# Mutating a minibinder against a DUF3261 protein

The target is a DUF3261 domain-containing protein from Alloalcanivorax.

Target sequence: MPHRPLFLIALLVSLSGCQLWAPPDEGSRLPAPPFGEYREIQRGLEMRVGDDIHAARARFSLTPDSTHIVITNERDELMVEMRYQQKRLQVRRTPRLPPAISADDLIADLQLALWPLERLRAGLTPGWTLAADDEGRILRFNGTTEAQVDYQSDEPSSQPLPVYNARHDYLLILSPADPGA

Starting binder: MFSEEFFEAFERFLEQFVRRARRMGLTPDSDPEEILRLLLLYAPSELFREFIRENAREVVDEVRRRLA

Co-folded model of the target and the binder:
Amino acid sequence: MPHRPLFLIALLVSLSGCQLWAPPDEGSRLPAPPFGEYREIQRGLEMRVGDDIHAARARFSLTPDSTHIVITNERDELMVEMRYQQKRLQVRRTPRLPPAISADDLIADLQLALWPLERLRAGLTPGWTLAADDEGRILRFNGTTEAQVDYQSDEPSSQPLPVYNARHDYLLILSPADPGA
Amino acid sequence: MFSEEFFEAFERFLEQFVRRARRMGLTPDSDPEEILRLLLLYAPSELFREFIRENAREVVDEVRRRLA
């Protein structure tokens, strides 16, 4: 038995060795860590791709260990469902989500707009930087702008929040919090 | 068609847009079609988009002047 396990391990290491010699995947954008507390959030969401505008609603179900986001259109039909838990992203994408919108970027774009700065910074990996001030937030990879959130006032939760994704060239607009939703 | 109130709002939009564009790295030498595309992408309403389309050269030139 000792030769069989060692031989199998050596074979697997040989295959993995080719991957270990490859440079890391550059520009991979990861979701931020979970929000850190229980929260239910609902926002109107507009997704703009070129001349196309898609009205939607985003529903966040947040726990200390998970991020769950469900996006539906005006007819309450599913566009995409995203769950990030245990450092794994699960995506259920439907044809109703515009093809230009990357689900992997989309969860991170929404977090860029809504997460505490401290949580966003905790999720950054090498090459990624986050600049933040009273005018907004800019996410860069190796100096190149990847996404940008722009505030219009001192009260970001009371204003529409535009989130530009430079990588895929789309704009998200989160509406202010609904008082009765 | 375009009221005094609209022009006040449009001026605020341009000021915000120029700040966003500068932070993105746009310059006066940036592709005017890229500037126009972003103007239309960020426009807050159809009325703003109509005005931008009808006056595209003038609006883009004004953005370029403010980026300088």

Every structure and effect described here comes from computational prediction, not measurement.

## 1. What do Y42P in binder helix 2 and A43Y in the following loop do?

Result: The mutant ranks far worse than the reference (the best design so far, initially the starting binder). In the reference, Y42 rests against target Y164 and L171, and A43 makes a backbone hydrogen bond to target R48. The mutant cannot be placed reliably, but proline removes the aromatic ring and may distort the helix.

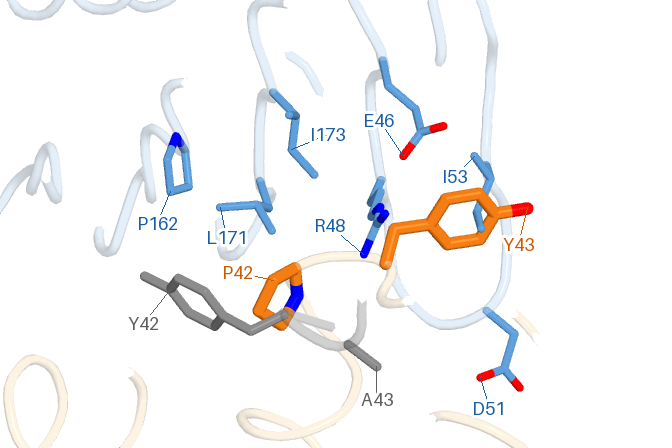
Y42P and A43Y overlaid on the reference pose, with old side chains gray, new ones orange and target residues, including R48 and L171, blue. Throughout, dashed lines are the polar contacts of just the one model drawn; the text counts only contacts that most of the models share.

## 2. What about Y42S and A43V at the same positions?

Result: This pair is computed to be highly unfavorable, and its pose is uncertain. Serine is probably too small and polar to replace tyrosine against target Y164 and L171, though valine may contribute too.

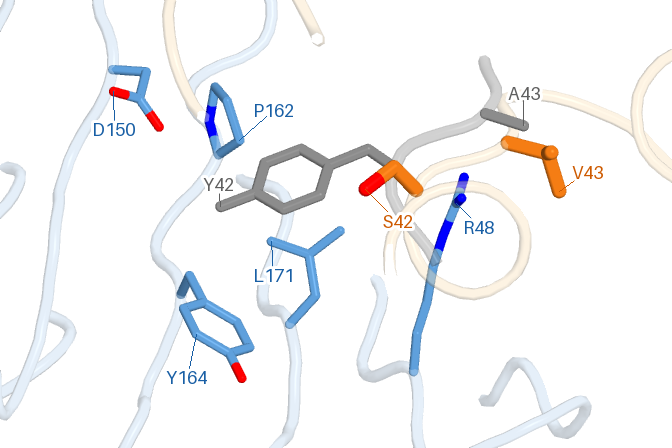
Y42S and A43V near target R48, Y164 and L171.

## 3. How does R23Y in helix 1 combine with Y42R?

Result: A much weaker binder is expected. R23 originally forms salt bridges with target D133 and E135 and touches I138. No dependable pose emerges, plausibly because the mutations remove a charge from an acidic patch and add one at a hydrophobic patch.

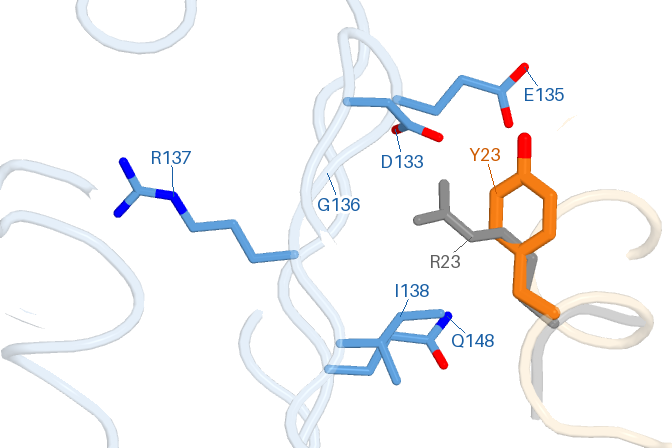
R23Y overlaid on the reference pose beside target D133, E135 and I138.

## 4. What happens with Q16Y in helix 1 and L41W in helix 2?

Result: The mutant ranks worse. Y16 only grazes target Q152, against which Q16 packed. W41 keeps leucine's contacts with target R48, Y164 and L171 and adds V49, D169, Y170 and a hydrogen bond to the G50 backbone. The added contacts do not explain the outcome.

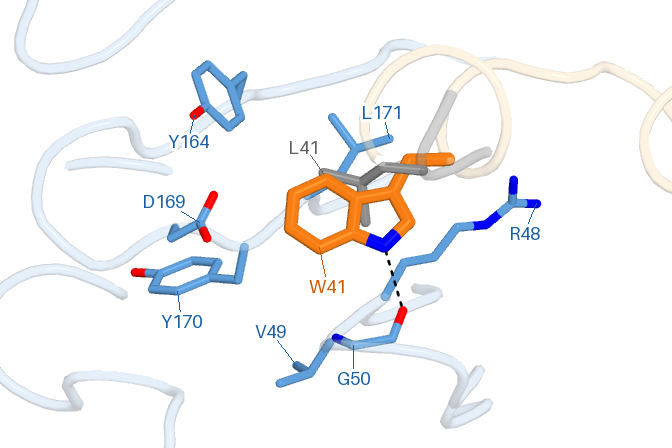
L41W among target R48, G50, Y164 and L171.

## 5. How does M24L in helix 1 fare with Y42H?

Result: These mutations are predicted to weaken binding. L24 retains target Q148 and Y164 and adds T145, while binder Q16 loses target Q152. H42 still meets target Y164 and L171, but its smaller, more polar ring may cover them less well.

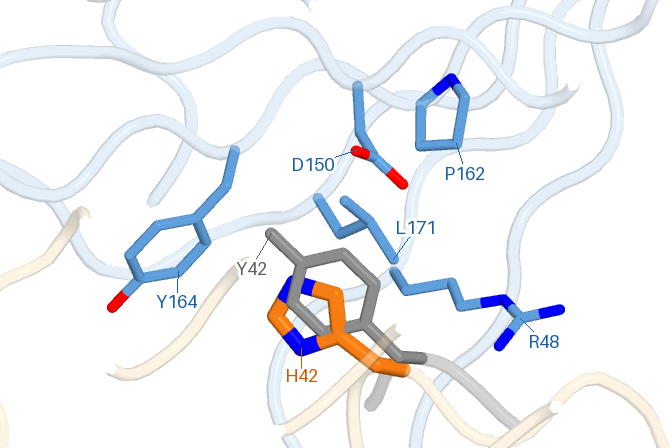
Y42H beside target Y164 and L171.

## 6. What follows from R19S in helix 1 and L41E?

Result: The pair ranks far worse, with no trustworthy pose. R19 only brushed target E135, so the likelier cause is E41, which brings a negative charge to leucine's place against target Y164 and L171.

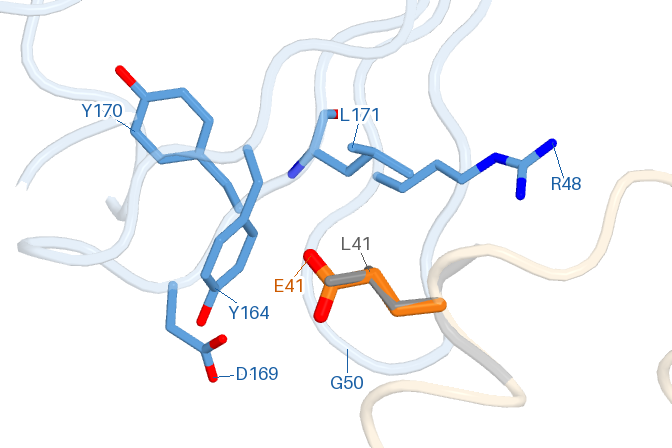
L41E overlaid on the reference pose near target R48, Y164, D169 and L171.

## 7. What is the effect of M24R and L41V?

Result: Predicted binding is much weaker, and the binder's placement is unresolved. M24 and L41 both originally lean on target Y164. Arginine adds charge there, while valine is shorter and less suited to a helix, so either could disrupt the packing.

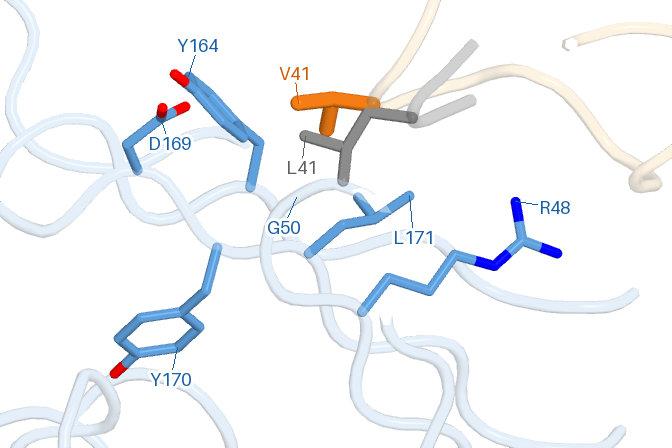
L41V near target R48, Y164 and L171.

## 8. What if R23A accompanies L38H in helix 2?

Result: The combination is computed to be unfavorable. A23 gains a backbone hydrogen bond to target T145 but loses the salt bridges to D133 and E135. H38 keeps leucine's contact with target Y164 and adds a hydrogen bond to it. Binder Q16 and M24 lose their packing against target Q152 and Q148, respectively. The new bonds apparently cannot offset the losses.

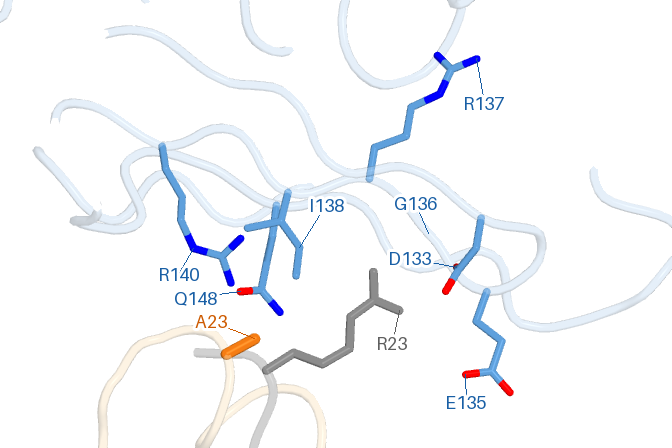
R23A beside target D133, E135 and I138.

## 9. How do R23P and L41I compare with the reference?

Result: They rank far worse, and no pose is reliable. Proline cannot make arginine's salt bridges and may kink helix 1. Isoleucine stays hydrophobic, but its different branching may fit target Y164 and L171 less well.

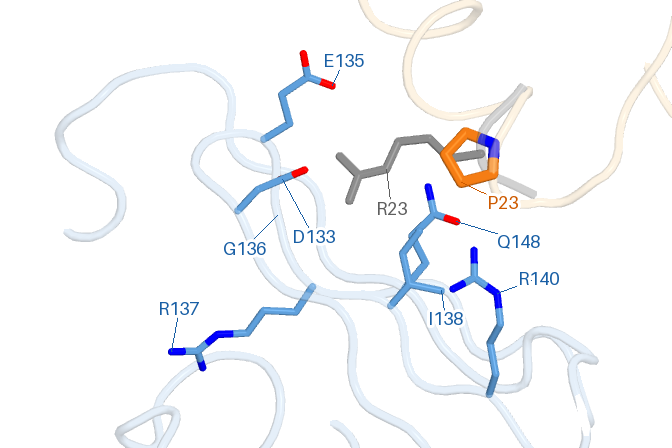
R23P overlaid on the reference pose near target D133, E135 and I138.

## 10. What do Q16R and Y42F change?

Result: The mutant is expected to be a weaker binder. R16 still touches target Q152, and F42 still meets target Y164 and L171, though binder M24 no longer packs against target Q148. Tyrosine's hydroxyl may matter, but the pair does not isolate it.

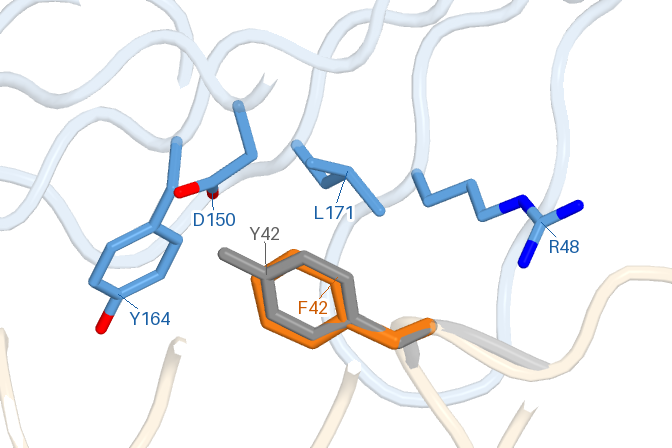
Y42F near target D150, Y164 and L171, with the old binder overlaid on the new pose.

## 11. What about R20Q in helix 1 and R37K in helix 2?

Result: The ranking is essentially unchanged, and the reference stays. Q20 gives up the salt bridge to target D150 but still touches it, and adds a hydrogen bond to target Q148 alongside the existing backbone one. K37 preserves the salt bridge to target D169, suggesting that either positive side chain serves.

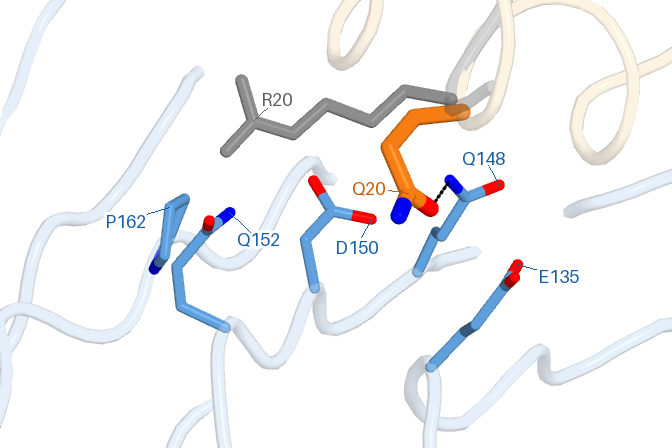
R20Q beside target Q148 and D150.

## 12. How does R23F fare with P44V in the loop after helix 2?

Result: The pair is predicted to weaken binding greatly, leaving the pose in doubt. Phenylalanine cannot form salt bridges with target D133 and E135. P44 hardly reaches target R48, but its rigidity may help shape the loop.

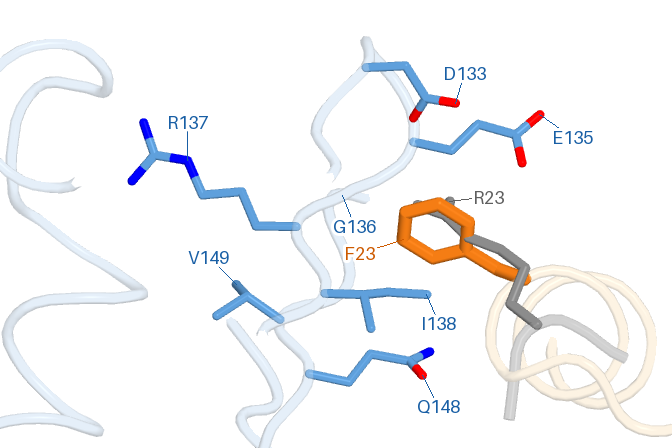
R23F near target D133, E135 and I138.

## 13. What happens when Q16Y is paired with R19K?

Result: This mutant ranks worse. Y16 keeps target Q152 and adds D150, while K19, like arginine, only skims target E135. The contacts offer no clear cause, although both mutants carrying Q16Y rank below the reference.

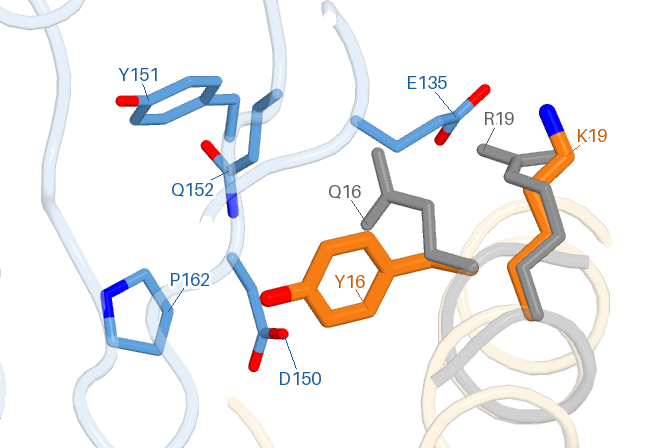
Q16Y and R19K near target E135, D150 and Q152.

## 14. What does Y42H do alongside R49E in helix 3?

Result: The computed effect is strongly unfavorable. R49 lies near target R48, so reversing its charge might have relieved repulsion, yet no convincing pose forms. The drop exceeds that of mutant 5, which also carries Y42H, hinting that R49E adds a cost.

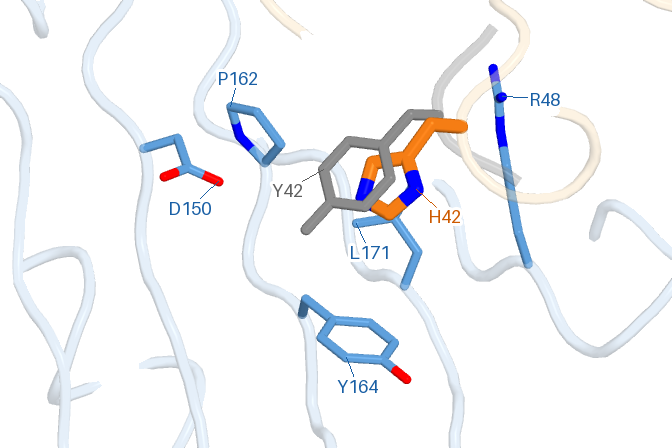
Y42H near target R48, Y164 and L171.

## 15. What follows from E34K in helix 2 and V59I in helix 3?

Result: The mutant ranks far better and becomes the reference. Neither original residue contacts the target consistently; K34 just grazes target Y164, and I59 has no stable contact. Elsewhere, R23 gains a backbone hydrogen bond to target R140, and M24 gains packing and a backbone hydrogen bond with target T145. Binder Q16 loses target Q152, and R20 its salt bridge to target D150. The benefit may be indirect, through adjusted helix packing or a charge better suited to the site's acidic residues.

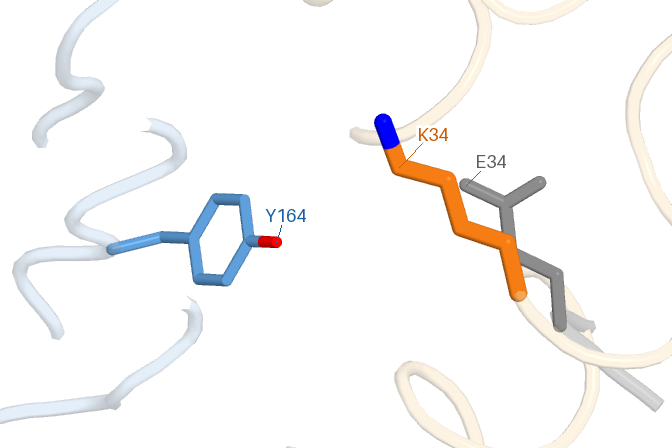
E34K near target Y164.

## 16. What do A21V in helix 1 and T27E in the following loop do?

Result: They are predicted to strengthen binding, and join K34 and I59 in the new reference. Neither position has a persistent target contact before or after, so direct contacts do not explain the gain. Valine might improve packing within the binder, or glutamate might alter the loop.

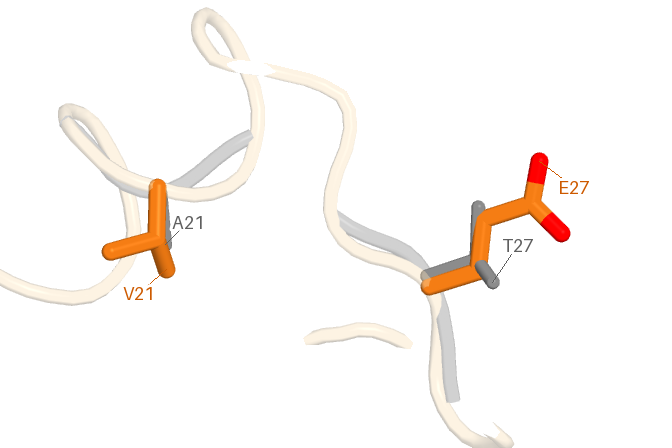
A21V and T27E, with no target residue close enough to draw.

## 17. How does F2Y near the N-terminus combine with Y42H?

Result: A weaker binder is expected, so neither mutation is kept. Position 2 makes no lasting target contact with either side chain. In this reference, Y42 touches and hydrogen-bonds to target D150 as well as packing against Y164 and L171. H42 loses the D150 interactions, a plausible cause.

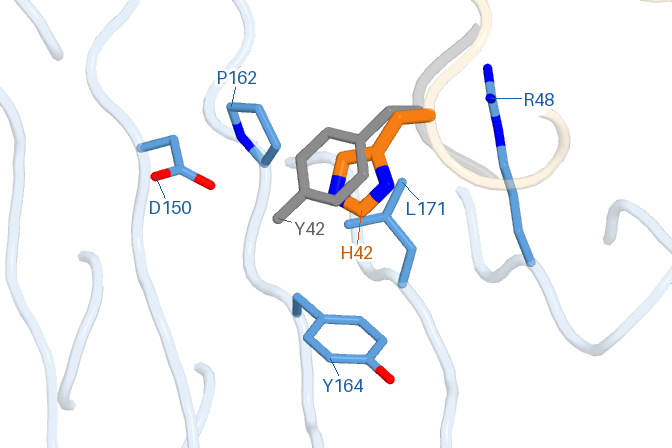
Y42H beside target D150, Y164 and L171.

## What this target wants from a binder

The best design is mutant 16, which carries A21V, T27E, E34K and V59I. It ranks far better than the start, and its interface is predicted with confidence.

Final binder: MFSEEFFEAFERFLEQFVRRVRRMGLEPDSDPEKILRLLLLYAPSELFREFIRENAREIVDEVRRRLA

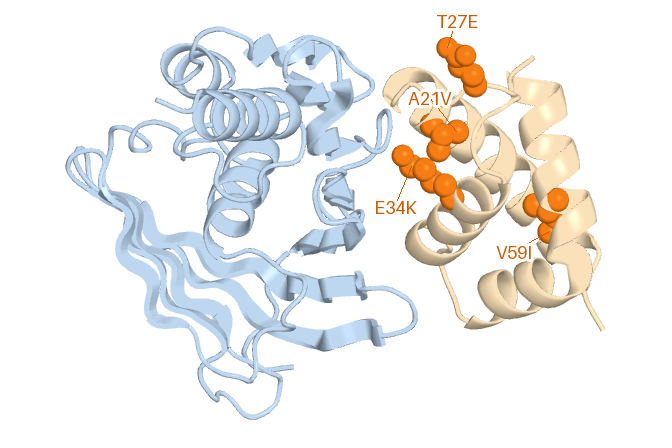
The final complex, with the target pale blue, the binder pale orange and side chains that differ from the start as orange spheres.

The predictions favor hydrophobic packing on the target's strands: binder M24, L38, L41 and Y42 gather around target Y164, and the last two also cover L171. Shape seems to matter, since every mutant replacing L41 or Y42 ranks worse, even with similar side chains. Mutations always come in pairs, so these single-position preferences are inferences.

Around that patch, the predictions favor arginine at binder position 23 facing target D133 and E135, a positive side chain at 37 facing target D169, and arginine or glutamine at 20 beside target Q148 and D150. Binder L41 and A43 hold target R48 through backbone hydrogen bonds.

They disfavor charged or small polar residues in the hydrophobic patch, proline in the contacting helices, and loss of R23. Extra contacts alone do not ensure a better rank. The favored design keeps the interface side chains and changes positions that have little or no contact with the target.